Interviewer: The target is an Ltp family lipoprotein from the Terrabacteria group, possibly a single domain of it: MANLPTEYKSALNKAYAYSEKMAMSKMGLYNQLTSEYGEKFSPEAAQYAIDNVKADWNSNTLIKARKYQDSMSMSPEAIRDQLTSEYGEKFTQEEADYAIQNLN

The starting binder is an antibody Fv: VH: QVQLVETGGGLVQPGGSLRLSCEASEITFSKYGMTWVRQAPGKGLEWVSLIGYDGKTHLSDSLKGRFTVSRDNSKNTMNLEMNSLRAGDTAVYYCARLGYGSKNGLDVWGQGTTVTVSS VL: AIQLTQSPSSLSASVGDRVTITCQATHDIGNYLNWYQQKPGKAPKLLIYDAIKLVTGVPSRFSGSGFGTTFTFTISSLQPEDIATYFCHQYYEAPSIFGPGTKVEIK

Backbone model:
């Protein structure tokens, strides 16, 4: 940690913020960190961040699923598609399975 | 390509009633939440209601008791029952679909139907 | 309830100019913010979803940025067909309200 480039530390801090407060997926974090319209971190810094962030991905997936249910009135089938979509949240199939199984 | 068509607009006197209908061209209508949004002449967009895939409804607080939203998935329609109409309800009424899969917004809109409330 | 403001309320710019519109939320809404274009006499059209994501088929001169309470919509090179009112819209919670709109005109 002491010799870690500042950009890497900053990317990791942002990864924690997004993963914990906004329930982002691992690959959704990568996109947010690297996007020209997001944080604009280098691919290397963003990769370091998603490899090192300690997040509860299943919990994040469930939080997102509940948000879609409550805010957009989506069916479980639609929520599964939104959670795993390359253009949506980019959660893994396993994470989506967990979320749907635990969704009321 | 999905299309939404609103019908039922017209001229009505204060205190009158109208029923608006939104018909969707796509057979997967039952998987989508649907929304009514209105726009008074020269004004911005005002959210009116949401109806979920399961028929659960949310209405703007100011319209509760006067407006009711419903859907009939067998006919691919959403309806807005408007009662006790007032001049302030004069607007273009749009129906719109909540996105599914890759979009988190109102991704398809109808062209709107005009409701005019005047003597 | 969450309120949205937009600035400016209107603007005039020349073809080719960069145009920037700001949307401000009263609460932290993460990335649950979309941008719509409404051309005169037409229904609104979704351009940008989840703050930064461009809808397929929308020209690349349109972009969005921001997270939390402050969001920016940009047209990198204004074209005549971009005359419209632009609305931000939050879907963090019901009622999912719209911003008041920003009217964009050509000088």
């Amino acid at each position: 940690m002491a010799n870690l480039p500042t950009e890497y530390k900053s990317a990791l801090n942002k990864a924690y913020a997004y993963s914990e407060k906004m329930a982002m997926s691992k690959m959704g974090l990568y996109n947010q960190l690297t996007s020209e319209y997001g944080e604009k971190f280098s691919p290397e810094a963003a990769q370091y961040a998603i490899d090192n962030v300690k997040a509860d991905w299943n919990s994040n997936t469930l939080i997102k699923a509940r948000k879609y249910q409550d805010s957009m009135s989506m069916s479980p089938e639609a929520i599964r598609d939104q959670l795993t979509s390359e253009y949506g949240e980019k959660f893994t199939q396993e994470e989506a399975d967990y979320a749907i199984q635990n969704l009321n | 390509q999905v299309q939404l068509v609103e019908t039922g607009g017209g001229l009505v006197q204060p205190g009158g009633s109208l029923r608006l209908s939104c018909e969707a061209s796509e057979i997967t209508f039952s998987k989508y939440g649907m929304t009514w949004v209105r726009q008074a002449p020269g004004k911005g967009l005002e959210w009116v209601s949401l109806i979920g895939y399961d028929g659960k409804t949310h209405l703007s607080d100011s319209l509760k008791g006067r407006f009711t939203v419903s859907r009939d998935n067998s006919k691919n329609t959403m309806n807005l029952e408007m009662n006790s109409l007032r001049a302030g309800d004069t607007a273009v009424y749009y129906c719109a679909r909540l996105g599914y899969g890759s979009k988190n917004g109102l991704d398809v809109w109808g062209q709107g139907t005009t409701v005019t409330v005047s003597s | 309830a969450i309120q949205l403001t937009q600035s400016p309320s209107s603007l005039s710019a020349s073809v080719g100019d960069r145009v920037t519109i700001t949307c401000q939320a009263t609460h932290d809404i993460g990335n649950y913010l979309n941008w719509y274009q409404q051309k005169p006499g037409k229904a609104p059209k979704l351009l940008i979803y989840d703050a930064i994501k461009l809808v397929t088929g929308v020209p690349s001169r349109f972009s969005g940025s921001g997270f939390g309470t402050t969001f920016t919509f940009t047209i990198s090179s204004l074209q005549p067909e971009d005359i419209a009112t632009y609305f931000c819209h939050q879907y963090y919670e019901a009622p999912s309200i719209f911003g008041p709109g920003t009217k964009v005109e050509i000088k």

Where do they meet?

Designer: On a largely helical surface that includes M22, K64, K67 and Q82, with a loop running from S73 to S75. Target residues have no prefix, while H: and L: mark the binder's heavy and light chains, each numbered sequentially. Every structure here is computed, as is every verdict on whether binding rises, falls or holds.

Interviewer: What's H:K103P/H:N104D/L:N31D likely to do to binding?

Designer: Likely enhance it greatly. In CDR-L1, L:N31 only grazes M24 and K64, whereas the aspartate packs against M22 and forms a salt bridge with K64. The two CDR-H3 positions make little contact before or after. The pose shifts, and H:K31 gains hydrogen bonds to S75, while L:Y32 loses one to K64. Pairing opposite charges plausibly helps, but the three replacements share the credit. This candidate becomes the current lead.

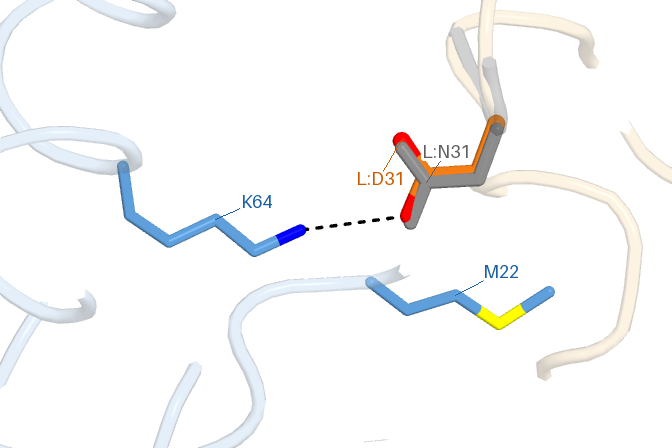
L:N31D beside M22 and K64, with the old binder laid onto the new pose, the old side chain gray, the new one orange and target residues blue. In every panel, a dashed line is a polar contact in that particular model; the text goes by what most predictions agree on, which may be fewer bonds.

Interviewer: Does L:D31N/L:Y91N improve complementarity with the target?

Designer: No, predicted binding is far worse, and no reliable pose emerges. Reverting L:D31 removes the charge that pairs with K64. In CDR-L3, L:Y91 hydrogen-bonds to K67 and lies against K67, S71 and M72, a surface asparagine is probably too small to cover. Either loss could be responsible.

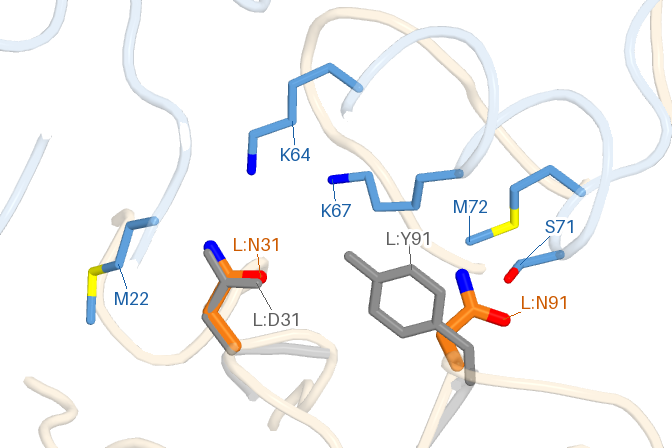
L:Y91N and L:D31N with M22, K64, K67, S71 and M72.

Interviewer: I'm deciding whether to order H:Y53M. Does it bind better or worse than the current lead?

Designer: Much worse, by prediction. H:Y53, in CDR-H2, makes a backbone hydrogen bond with S73 and packs against M74 and S75. The methionine candidate has no dependable pose, which suggests that a flexible hydrophobic chain cannot stand in for the flat ring.

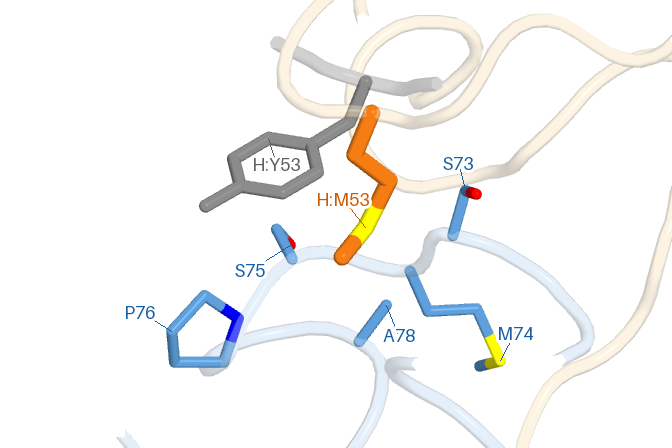
H:Y53M beside target residues S73 to P76 and A78.

Interviewer: Predict the direction in which H:Y32F/H:Y53W/L:D50L shifts affinity.

Designer: Neither direction; affinity likely stays about the same. The pose moves, and tryptophan keeps the tyrosine's contacts while adding P76 and a hydrogen bond to the M74 backbone. H:F32, in CDR-H1, keeps A78 but loses M74. In CDR-L2, leucine gives up the salt bridges from L:D50 to K64 and K67, but also removes a negative charge near E89. Gains and losses may cancel, and the lead stays.

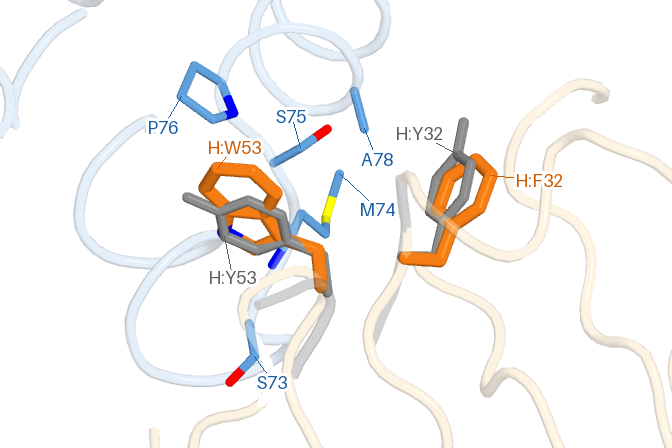
H:Y53W and H:Y32F with S73 to P76 and A78.

Interviewer: Would H:Y32R make the binder better?

Designer: Probably not; it looks worse. The tyrosine rests on M74 and A78, while arginine merely brushes S73. Neighbouring H:K31 also loses a hydrogen bond to S75 and its packing on E77. That nonpolar patch seems to suit a ring better than a charged side chain.

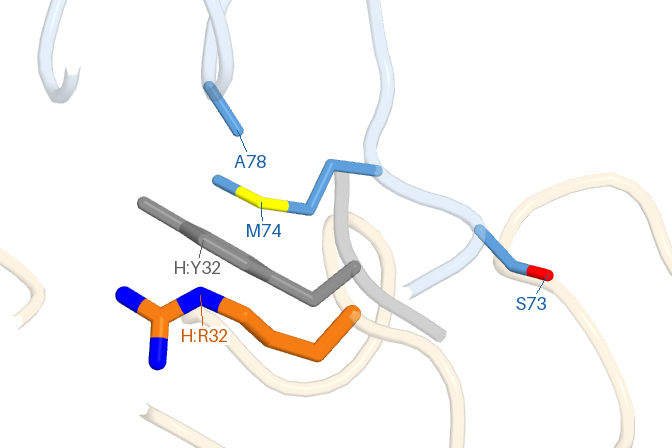
H:Y32R near S73, M74 and A78.

Interviewer: What's H:Y32F/L:Y92I likely to do to binding?

Designer: Likely very little. Phenylalanine covers M74 and A78 as tyrosine does, so the hydroxyl appears dispensable. In CDR-L3, isoleucine only skims S71, like the tyrosine it replaces. H:S102 picks up contacts with Q82 and Y87, but the candidate does not displace the lead.

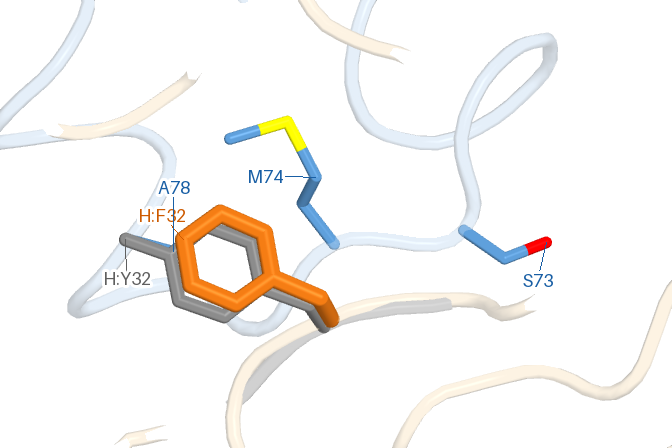
H:Y32F near S73, M74 and A78.

Interviewer: Does H:Y32D/H:L50F improve the fit?

Designer: No, modelled binding worsens sharply. H:F50, in CDR-H2, packs against M72 and S73, more than the leucine manages. However, H:D32 loses M74 and A78, and H:G33 loses its backbone hydrogen bond with S73. Given the arginine result, I suspect the charge at H:32, though the added bulk could also disturb the loop.

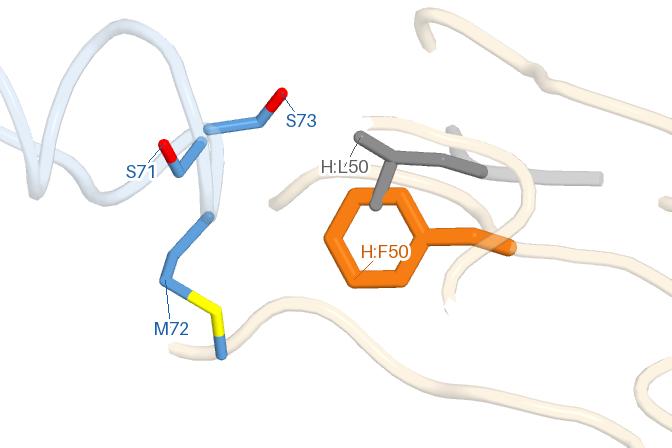
H:L50F beside S71, M72 and S73.

Interviewer: If I order H:L98E, should I expect better or worse binding?

Designer: Far worse, with no credible pose predicted. H:L98, in CDR-H3, makes only slight contact with M72, so lost packing hardly explains it. Glutamate may put an unpaired charge in a sheltered spot, or unsettle the loop.

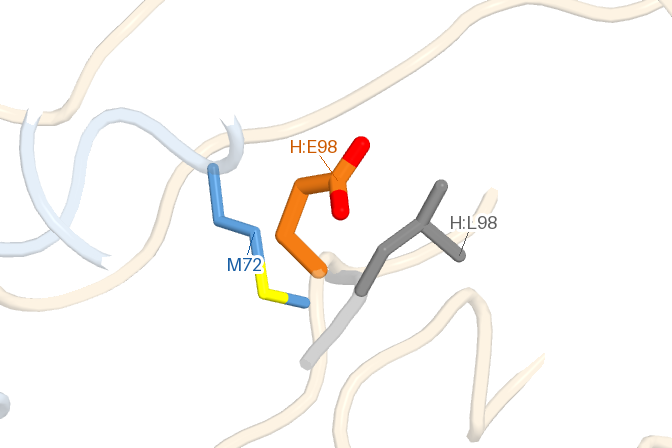
H:L98E next to M72.

Interviewer: Which way does H:S102N/L:D31Y shift affinity?

Designer: Steeply downward, according to the prediction, and the complex cannot be placed with confidence. H:S102, in CDR-H3, has just a glancing contact with Y87. L:D31 has the K64 salt bridge, which a bulky, neutral tyrosine cannot make. That is the more obvious loss, but the two effects aren't separated.

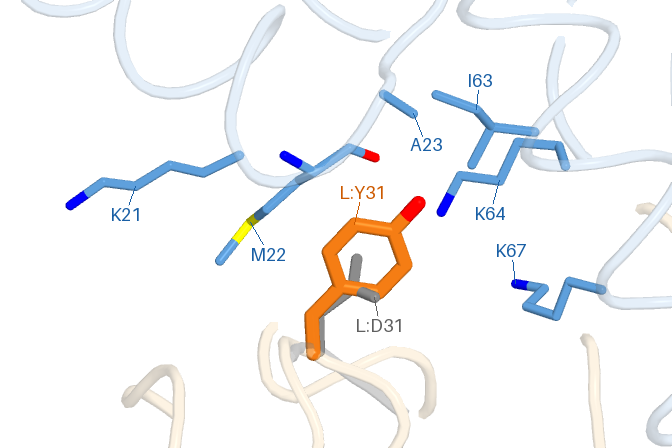
L:D31Y among K21, M22, A23, I63, K64 and K67.

Interviewer: Would H:G52F/H:Y53N/H:Y100N make the binder better?

Designer: Probably not; it looks much worse and has no trustworthy pose. H:G52 sits close to S73, where a phenyl ring may not fit. Asparagine replaces both the ring that packs on M74 and S75 and the CDR-H3 tyrosine that grazes Q82. Any of these could contribute.

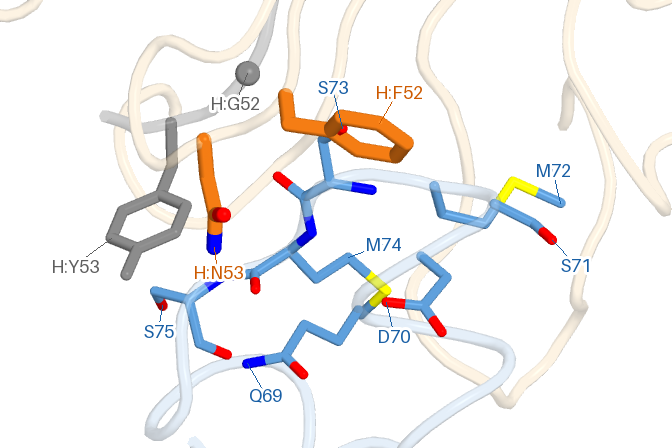
H:Y53N and H:G52F along the target from Q69 to S75.

Interviewer: What's H:Y32F/H:L98V/L:Y32I likely to do?

Designer: Likely diminish binding a great deal; no convincing pose is found. H:Y32F is tolerated in earlier candidates, so suspicion falls on the others. Valine shortens the side chain near M72, and isoleucine removes the CDR-L1 ring that lies against K67. Aromatic faces often pack well along a lysine.

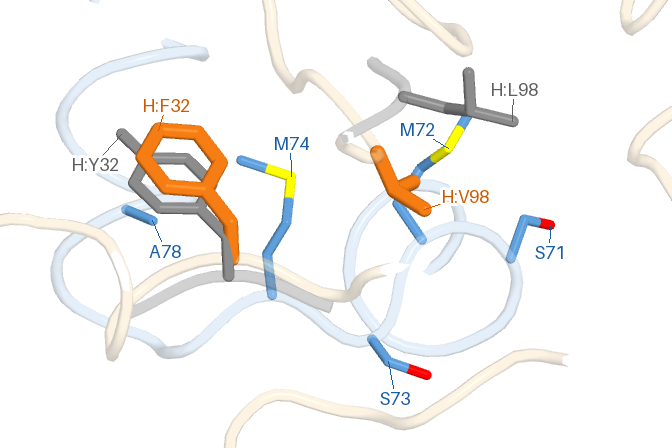
H:Y32F and H:L98V with S71 to M74 and A78.

Interviewer: Does H:G101D/L:Y32N/L:I52D improve complementarity?

Designer: No, binding is expected to fall heavily, and the pose is unresolved. L:I52, in CDR-L2, nestles among Y18, M22, M24 and Q32, a mostly hydrophobic patch that should suit aspartate poorly. The ring against K67 goes too, and the CDR-H3 glycine near Q82 and Y87 gains a charged side chain. I can't apportion the damage.

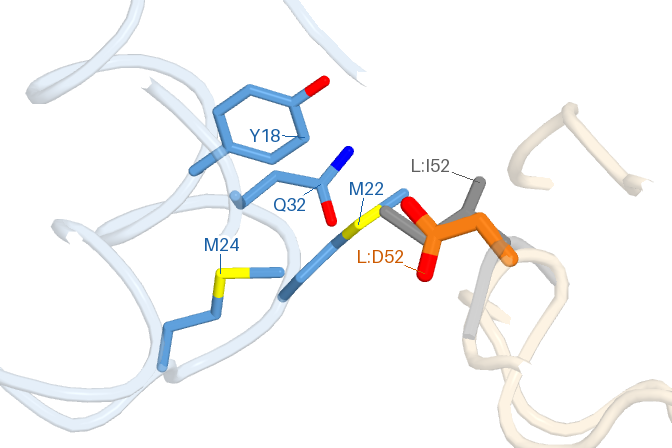
L:I52D among Y18, M22, M24 and Q32.

Interviewer: I'm considering H:K31N/H:L98W. Better or worse than the current lead?

Designer: Predicted to be far worse, again without a reliable pose. H:K31 bonds to S75 through its backbone, which asparagine could also do, but its packing against E77 may need the long, positive side chain. Tryptophan could crowd the space by M72. Every candidate so far that replaces H:L98 fares badly, hinting that both size and polarity matter there.

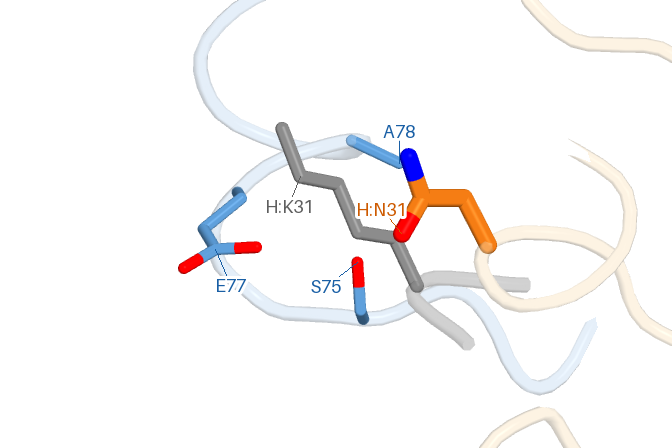
H:K31N near S75, E77 and A78.

Interviewer: Predict how H:Y53N/H:S102W shifts affinity.

Designer: Downward; affinity likely drops a long way. Asparagine keeps the S73 backbone bond and M74 packing, and hydrogen-bonds to the S75 backbone. Tryptophan reaches Y87 no better than serine. But the pose shifts, with H:D54 moving onto S73 and S75 while H:K31 loses S75 and E77. The new contacts apparently don't compensate.

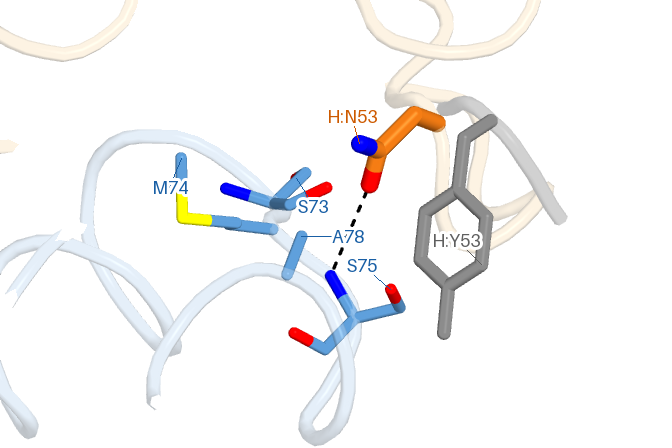
H:Y53N with S73, M74, S75 and A78, the old binder laid onto the new pose.

Interviewer: Would H:Y53N alone make the binder better?

Designer: Probably not; it looks far worse, with no pose I would trust. So losing the ring against M74 and S75 is enough by itself to cause a large predicted drop. With methionine also doing poorly and tryptophan tolerated in combination, I infer that this position needs a broad aromatic face.

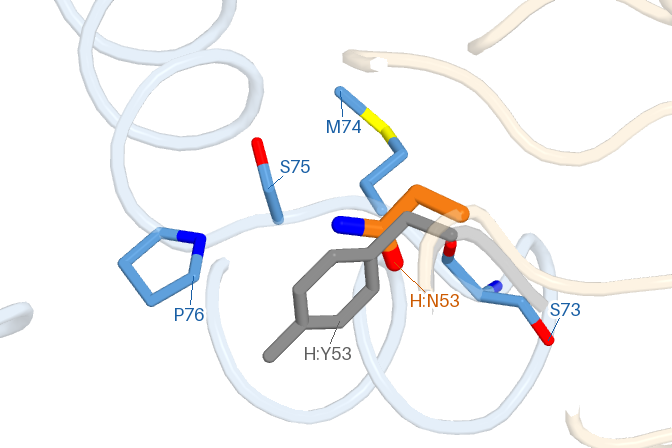
H:Y53N beside S73, M74, S75 and P76.

Interviewer: What's H:H58Y/L:P95A likely to do to binding?

Designer: Likely enhance it. In CDR-H2, the histidine has no lasting contact and the tyrosine just reaches S73. Position L:95, in CDR-L3, stays off the target either way, but nearby L:Y92 gains a backbone hydrogen bond to S71. Removing proline might let that loop settle, though the same bond appears in poorer candidates, so the contacts explain little. Both replacements go into the new lead.

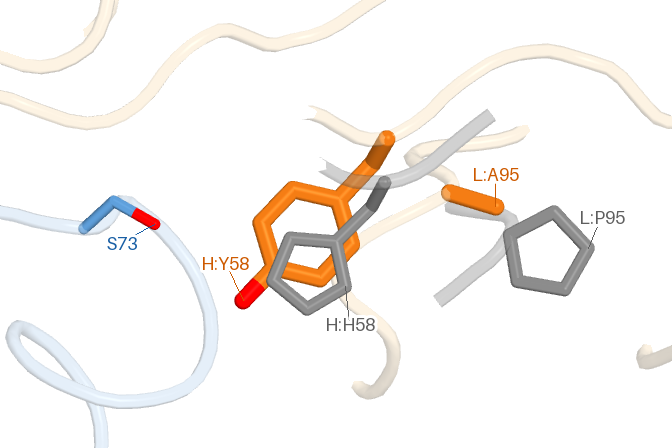
H:H58Y and L:P95A, shown with S73.

Interviewer: Does H:S30K improve complementarity?

Designer: Predicted binding improves, though not through any visible change in fit. Neither serine nor lysine at this CDR-H1 position touches the target steadily. A longer-range attraction to acidic residues such as E77 is conceivable, but that is a guess. The replacement is kept.

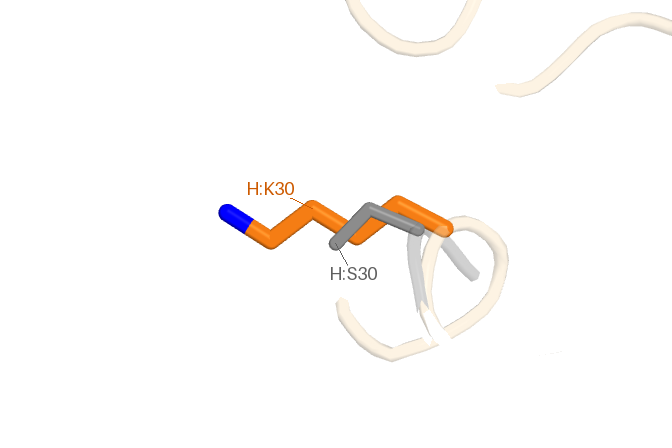
H:S30K, with no target residue close enough to be drawn.

Interviewer: Which design comes out best overall?

Designer: That one, carrying H:S30K/H:H58Y/H:K103P/H:N104D/L:N31D/L:P95A. It is predicted to bind far better than the start, with moderate confidence in the modelled interface.

Its sequence is: VH: QVQLVETGGGLVQPGGSLRLSCEASEITFKKYGMTWVRQAPGKGLEWVSLIGYDGKTYLSDSLKGRFTVSRDNSKNTMNLEMNSLRAGDTAVYYCARLGYGSPDGLDVWGQGTTVTVSS VL: AIQLTQSPSSLSASVGDRVTITCQATHDIGDYLNWYQQKPGKAPKLLIYDAIKLVTGVPSRFSGSGFGTTFTFTISSLQPEDIATYFCHQYYEAASIFGPGTKVEIK

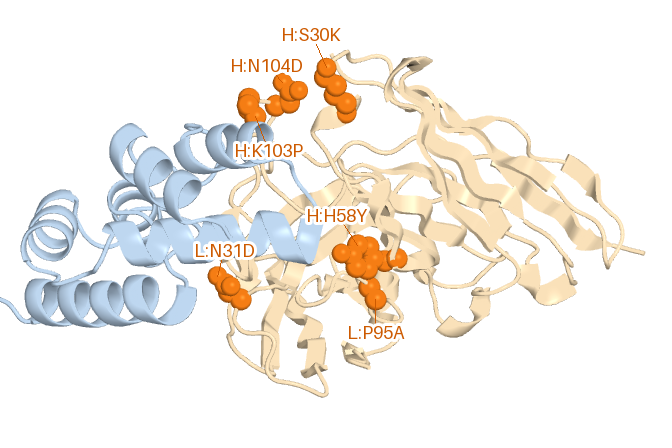
The whole final complex, with the target pale blue, the binder pale orange and side chains that differ from the start as orange spheres.

Interviewer: So what does this target want from a binder?

Designer: The predictions favor backbone hydrogen bonds from H:K31, H:G33 and H:Y53 to the S73 to S75 loop, supported by aromatic rings at H:32 and H:53. On the light chain, they favor acidic L:D31 and L:D50 facing K64, with L:D50 also reaching K67. They also favor tyrosines at L:32 and L:91 against K67, and hydrophobic L:I52 on Y18 and M22. Those light-chain preferences are less certain, because each position only changes alongside others, and L:D50 can be lost in one combination without a net cost.

The predictions argue against a nonaromatic residue at H:53, charge at H:32 and replacing H:L98, especially with glutamate. They leave the most room for improvement at the margins, among positions that make little or no direct contact.